# Side-chain choices in a nanobody designed against MmcQ

The target was the bacterial protein MmcQ: MNQREMLLTYAAGQYGTSPEYLWKNFPSYAVLRHNNMRAKWYALIANVPKMKLGLKEAGNVEIANFKCIPELIGALRQDKNILPAYHMNKEHWITVVLDNNFPDDELCRLMEESYRLTE

The starting binder was a nanobody of 122 residues: QVQLQESGGGLVQPGGSLRLSCAASGFTGELIAMYWVRQAPEKGLEWVSTILAYRGKKYYKDSVKGRFTVSRDNAKNTLYLQMNSLKPEDAAQYYCARAVYPRGGSKVRSYRGQGTQVTVSS

Residues are numbered sequentially along each chain, without an antibody numbering scheme. All structures and binding effects described here came from computation, and only experiments could confirm them.

The site on MmcQ was mostly helical. It offered nonpolar side chains at Ile69, Leu72, Ala75, Leu76 and Leu117, acidic ones at Glu71, Asp79, Asp105, Glu106 and Glu113, and basic ones at Arg109 and Arg116.

In the starting model, the binder's Ala33, Trp47, Thr50, Leu52 and Tyr59 covered the target's nonpolar patch of Leu72, Ala75 and Leu76. From CDR1, Glu30 paired with the two target arginines, while Tyr35 lay against target Glu71. In CDR2, Tyr54, Arg55 and Lys57 met the acidic surface formed by target Asp79, Asp105 and Glu106. CDR3 added contacts through Tyr101, Val108 and Ser110.

Each trial was built on, and compared with, the best design so far, called the reference. The starting nanobody was the first reference.

## 1. Positions 52 and 106

With valine in place of Leu52 and glutamine in place of Ser106, predicted binding was greatly reduced. Leu52, in CDR2, had rested on target Leu72, whereas Ser106, in CDR3, had only grazed target Arg116.

The variant could not be placed reliably on the target, so its contacts were unknown. Valine is shorter than leucine and may have failed to reach the nonpolar patch, but the two mutations were not tested separately. Neither was kept.

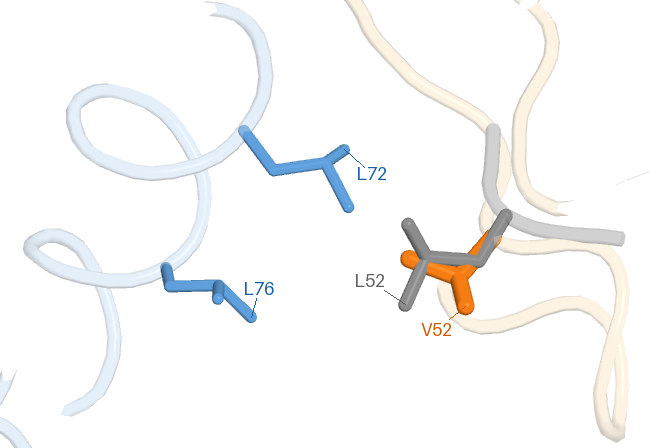
Valine in place of Leu52 is shown near target Leu72 and Leu76, with the old side chain gray, the new one orange and target residues blue. Throughout, dashed lines are the polar contacts of just the one model drawn; the description keeps to bonds found in a majority of the models.

## 2. Positions 50 and 59

Histidine in place of Thr50, together with threonine in place of Tyr59, was expected to give a much weaker binder. Both original CDR2 residues had touched target Ala75, and Tyr59 had also reached target Leu76.

No dependable model of the complex emerged. An exposed alanine lets a partner approach closely, so the larger histidine may have crowded it, while threonine could hardly cover as much surface as a tyrosine ring. Either could account for the loss, and the reference stood.

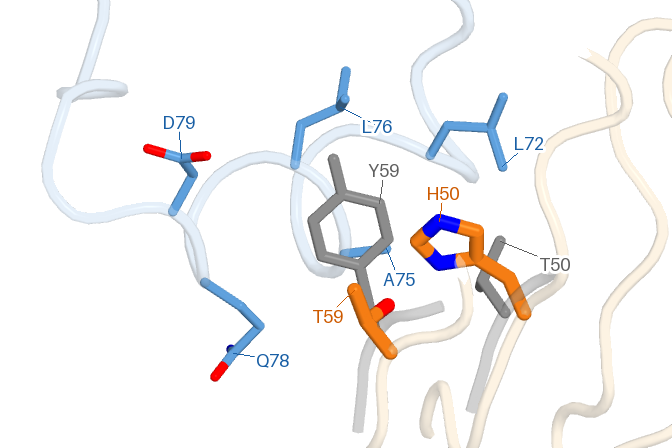
Threonine in place of Tyr59 and histidine in place of Thr50 are shown with target Leu72, Ala75, Leu76, Gln78 and Asp79.

## 3. Positions 101 and 108

Arginine in place of Tyr101 and isoleucine in place of Val108 left predicted binding essentially unchanged. Ile108 touched target Ile69 and Leu117, just as valine had. Arg101 still lay against target Arg116 and formed a salt bridge with target Glu113, but it also brought two positive charges close together.

The attraction and repulsion may have roughly cancelled. Elsewhere, binder Ser110 gained packing against target Glu71, and binder Tyr54 lost its contact with target Glu106. The mutations were not carried forward.

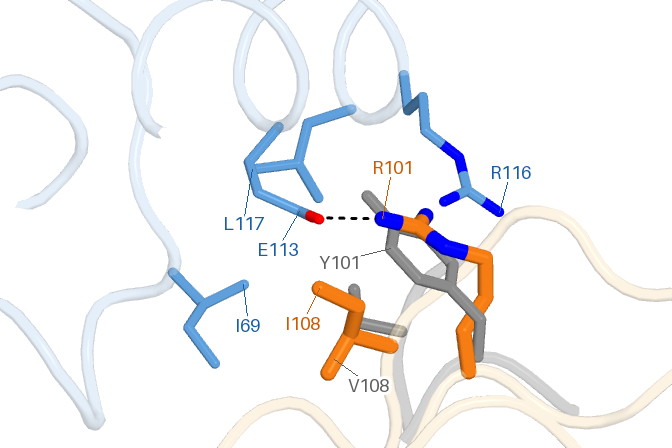
Arginine in place of Tyr101 and isoleucine in place of Val108 appear beside target Ile69, Glu113, Arg116 and Leu117.

## 4. Positions 101 and 110

Predicted binding was sharply reduced by glutamate in place of Tyr101 combined with isoleucine in place of Ser110. In the reference, the tyrosine had leaned on target Arg116 and the serine had made a hydrogen bond to target Glu71.

The variant's position on the target was too uncertain to read. An isoleucine side chain cannot form that hydrogen bond, and glutamate might have been repelled by target Glu113, although their shares of the loss were unknown. Both were discarded.

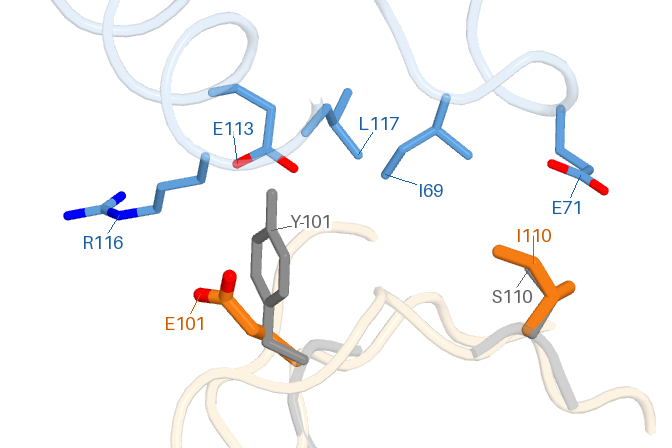
Glutamate in place of Tyr101 and isoleucine in place of Ser110 are drawn with target Ile69, Glu71, Glu113, Arg116 and Leu117.

## 5. Positions 30 and 101

A variant with glutamine in place of both Glu30 and Tyr101 was expected to be a far weaker binder. Glu30 had formed salt bridges with target Arg109 and Arg116, despite sitting near the like charge of target Glu113.

Glutamine has nearly the shape of glutamate but no charge, so it would give up those bridges. Removing the tyrosine ring could have loosened the hold on target Arg116 further. With no trustworthy bound structure, this remained an inference, and the reference was retained.

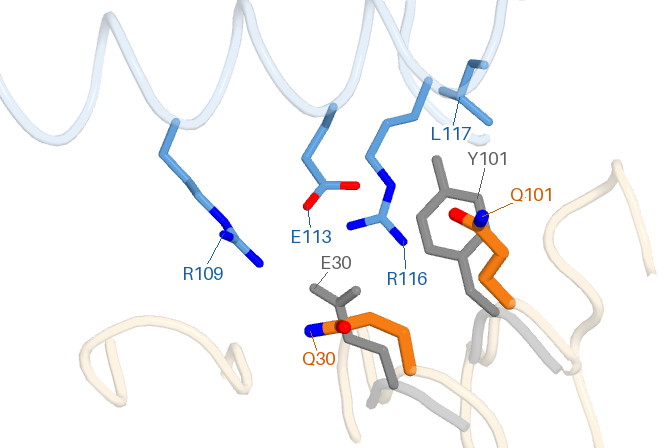
Glutamines in place of Tyr101 and Glu30 are shown near target Arg109, Glu113, Arg116 and Leu117, with the variant laid onto the reference's pose.

## 6. Positions 30 and 110

Glutamine in place of Glu30, now paired with asparagine in place of Ser110, greatly reduced predicted binding. Again the model settled on no clear binding arrangement.

Asparagine can form hydrogen bonds, but its geometry may have suited target Glu71 less well than serine's. Since both variants lacking Glu30 fared badly, its salt bridges probably mattered, though neither trial isolated them. The pair was dropped.

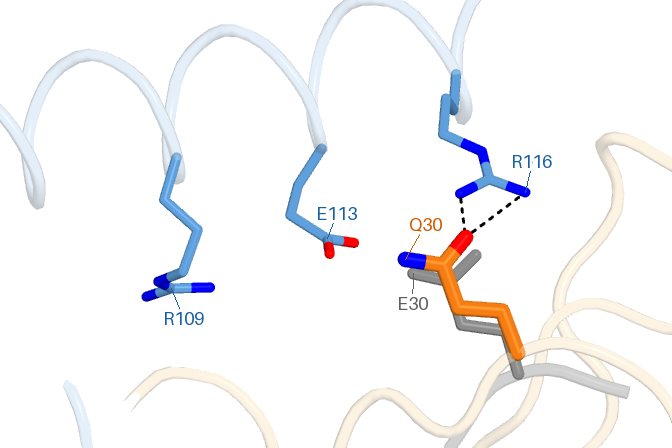
Glutamine in place of Glu30 is shown with target Arg109, Glu113 and Arg116.

## 7. Position 57

Histidine in place of Lys57 gave what was expected to be a much weaker binder. The CDR2 lysine had made salt bridges with two target acids, Asp79 and Glu106.

The variant's contacts could not be assigned, but here the loss belonged to a single mutation. Histidine is shorter than lysine and mostly uncharged at neutral pH, so it probably lacked the reach and charge to serve both acids. Lys57 stayed.

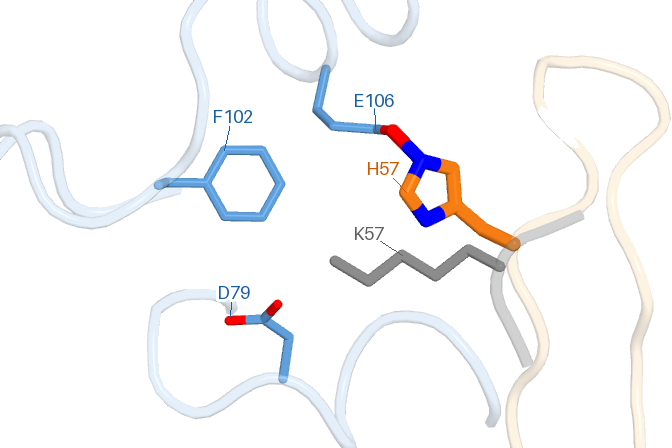
Histidine in place of Lys57 appears with target Asp79, Phe102 and Glu106.

## 8. Position 35

With arginine in place of Tyr35, predicted binding was improved. Both side chains packed against target Glu71. A positive charge beside that acid was plausibly favorable, although the model showed no salt bridge between them.

Two contacts also appeared elsewhere: binder Ile32 met target Ile69, and binder Tyr60 made a backbone hydrogen bond with target Gln78. A small adjustment of the whole interface may therefore have contributed. The Arg35 variant became the reference.

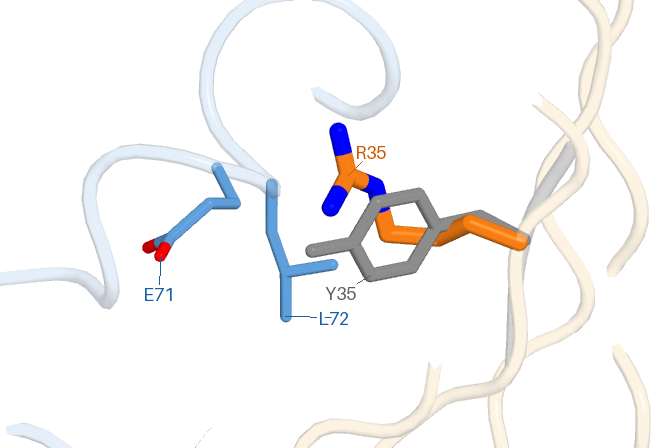
Arginine in place of Tyr35 is shown beside target Glu71 and Leu72.

## 9. Positions 35 and 54

Tyrosine in place of Arg35 and proline in place of Tyr54 reduced predicted binding severely. The first mutation reversed the preceding gain. The second removed a ring that had lain against target Glu106 and Arg109, along with a hydrogen bond to target Asp105.

Proline also restricts the backbone and might have distorted CDR2, but there was no reliable complex in which to check. The reference kept Arg35 and Tyr54.

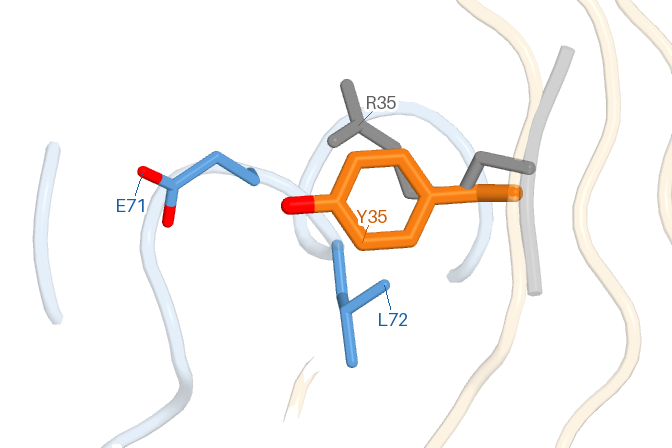
Tyrosine in place of Arg35 is drawn with target Glu71 and Leu72.

## 10. Positions 54 and 110

Phenylalanine in place of Tyr54, with lysine in place of Ser110, was expected to make a stronger binder. Phe54 gave up the hydrogen bond to target Asp105 but packed against that residue, as well as target Glu106 and Arg109. Lys110 lay along target Glu71 and replaced the serine's hydrogen bond with a salt bridge.

Together with trial 8, this suggested that Glu71 favored positive neighbors, although the gain could not be assigned to either mutation alone. Both entered the reference.

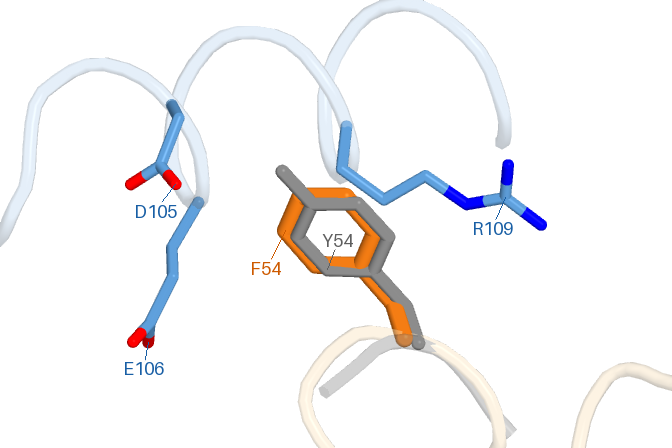
Phenylalanine in place of Tyr54 is shown with target Asp105, Glu106 and Arg109.

## 11. Positions 54 and 101

Predicted binding was reduced with histidine in place of Phe54 and arginine in place of Tyr101. The smaller, more polar His54 touched only target Arg109, leaving Asp105 and Glu106. In this reference, Tyr101 had packed against target Glu113 and Arg116 and hydrogen-bonded to the former. Arg101 made a salt bridge with Glu113 but again lay against the positive Arg116.

Binder Leu52 regained contact with target Leu72, while binder Ile32 lost target Ile69. Given trial 3, poorer packing at position 54 seemed the likelier cause. Neither mutation was adopted.

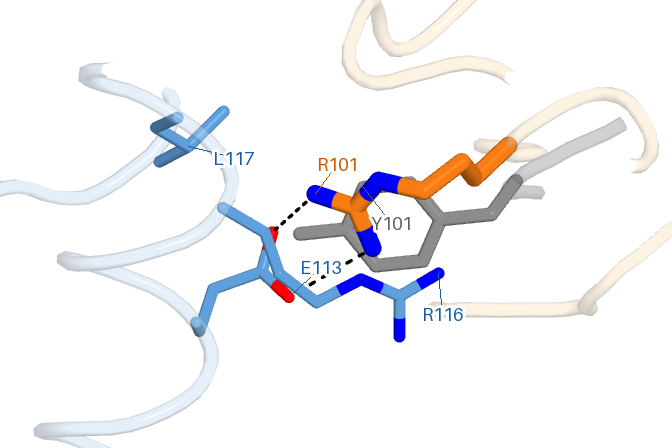
Arginine in place of Tyr101 appears with target Glu113, Arg116 and Leu117.

## 12. Positions 99 and 100

Isoleucine in place of Ala99 and threonine in place of Val100 improved predicted binding. Neither original CDR3 residue had made lasting contact with the target. Ile99 now reached target Ile69 and Leu72, whereas Thr100 still had no consistent partner.

Binder Leu52 also came against target Leu72, and binder Ile32 lost its contact with target Ile69. Better coverage of the nonpolar surface by Ile99 was the simplest explanation, though an effect of Thr100 on the loop could not be excluded. This variant became the reference.

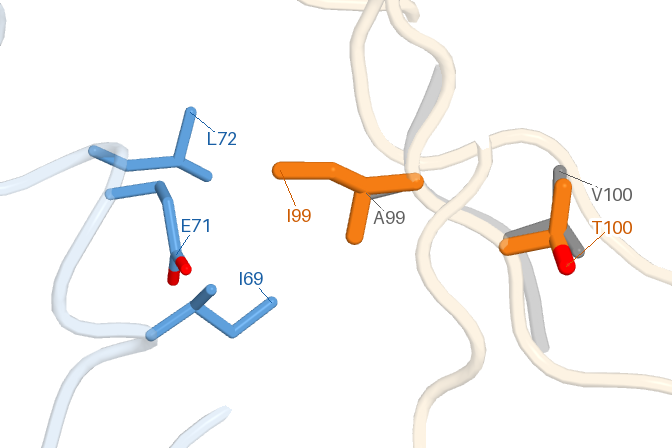
Isoleucine in place of Ala99 and threonine in place of Val100 are shown near target Ile69, Glu71 and Leu72.

## 13. Position 101

On its own, arginine in place of Tyr101 left predicted binding about the same. It preserved the packing against target Arg116 and added a salt bridge with target Glu113, while binder Ile32 returned to target Ile69.

This single mutation supported the reading of trial 3: a new salt bridge may bring no net benefit when it also places like charges side by side. Tyr101 was retained.

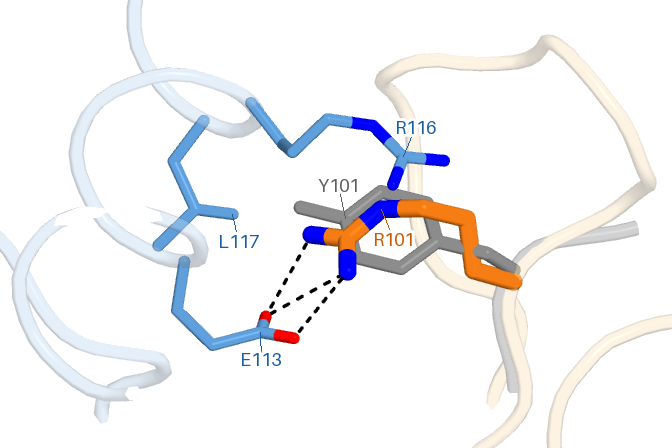
Arginine in place of Tyr101 is drawn beside target Glu113, Arg116 and Leu117.

## 14. Position 106

Predicted binding was effectively unchanged by tyrosine in place of Ser106. The serine had only brushed target Arg116, and the tyrosine made similarly faint contact with target Arg116 and Glu119. At this edge of the interface, the larger side chain apparently found little to bury. The reference kept its serine.

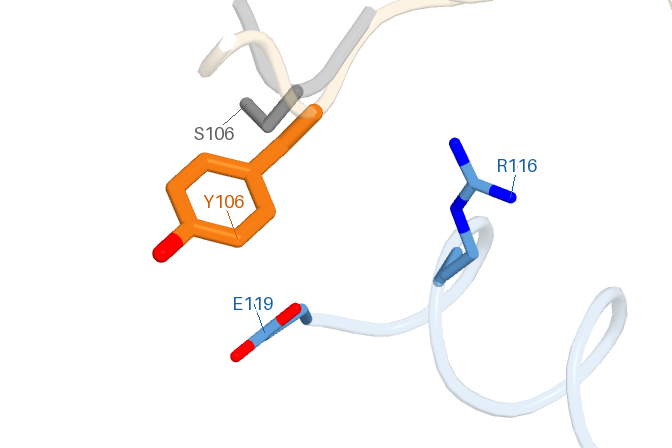
Tyrosine in place of Ser106 is shown with target Arg116 and Glu119.

## 15. Position 54

Arginine in place of Phe54 was expected to produce a far weaker binder. Arg54 lost the ring's contacts with target Asp105 and Glu106 and formed no salt bridge with either, lying instead against the like-charged target Arg109.

Binder Glu30 also lost its salt bridge to Arg109, and binder Lys57 lost both its packing and its salt bridge with target Glu106. One misplaced charge thus appeared to upset the neighboring ion pairs. Phe54 was kept.

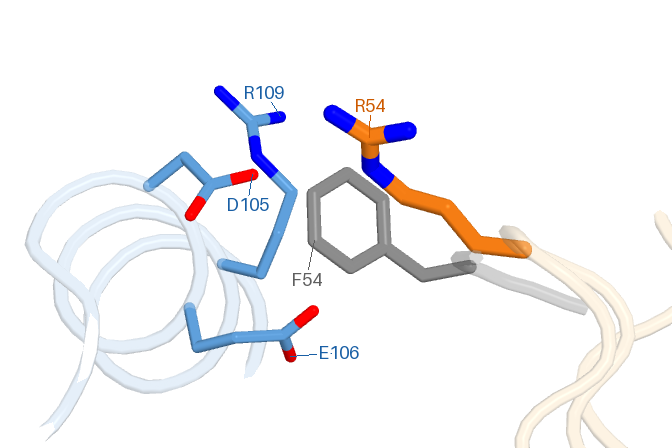
Arginine in place of Phe54 appears with target Asp105, Glu106 and Arg109.

## The resulting design

The best design overall was the variant from trial 12: QVQLQESGGGLVQPGGSLRLSCAASGFTGELIAMRWVRQAPEKGLEWVSTILAFRGKKYYKDSVKGRFTVSRDNAKNTLYLQMNSLKPEDAAQYYCARITYPRGGSKVRKYRGQGTQVTVSS

It differed from the start by Arg35, Phe54, Ile99, Thr100 and Lys110. Its interface was modelled with confidence, and it was expected to be a much stronger binder than the starting nanobody.

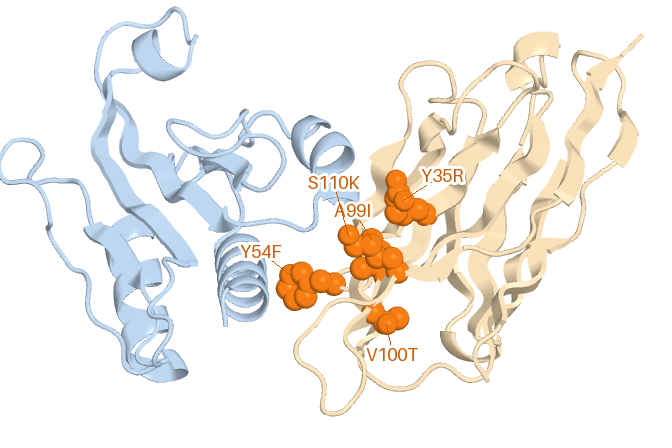
The whole final complex is shown with the target pale blue, the binder pale orange and the side chains that differ from the start as orange spheres.

## What MmcQ asked of a binder

The predictions favored close nonpolar packing over target Ile69, Leu72, Ala75 and Leu76, supplied by binder Ala33, Trp47, Leu52, Tyr59 and Ile99. Around that patch they favored complementary charges: binder Arg35 and Lys110 beside target Glu71, binder Arg55 at target Asp105, binder Lys57 between target Asp79 and Glu106, and binder Glu30 facing target Arg109 and Arg116.

Where the target mixed positive and negative residues, uncharged aromatic rings served well in the models, with phenylalanine at binder position 54 and tyrosine at 101. Arginine was tolerated at 101 without benefit, as was extra bulk at 106.

The clearest things to avoid, by prediction, were arginine at binder position 54 and histidine at 57. Paired mutations also argued, less directly, against neutralizing Glu30, shortening Leu52 or Tyr59, and putting proline or histidine at position 54.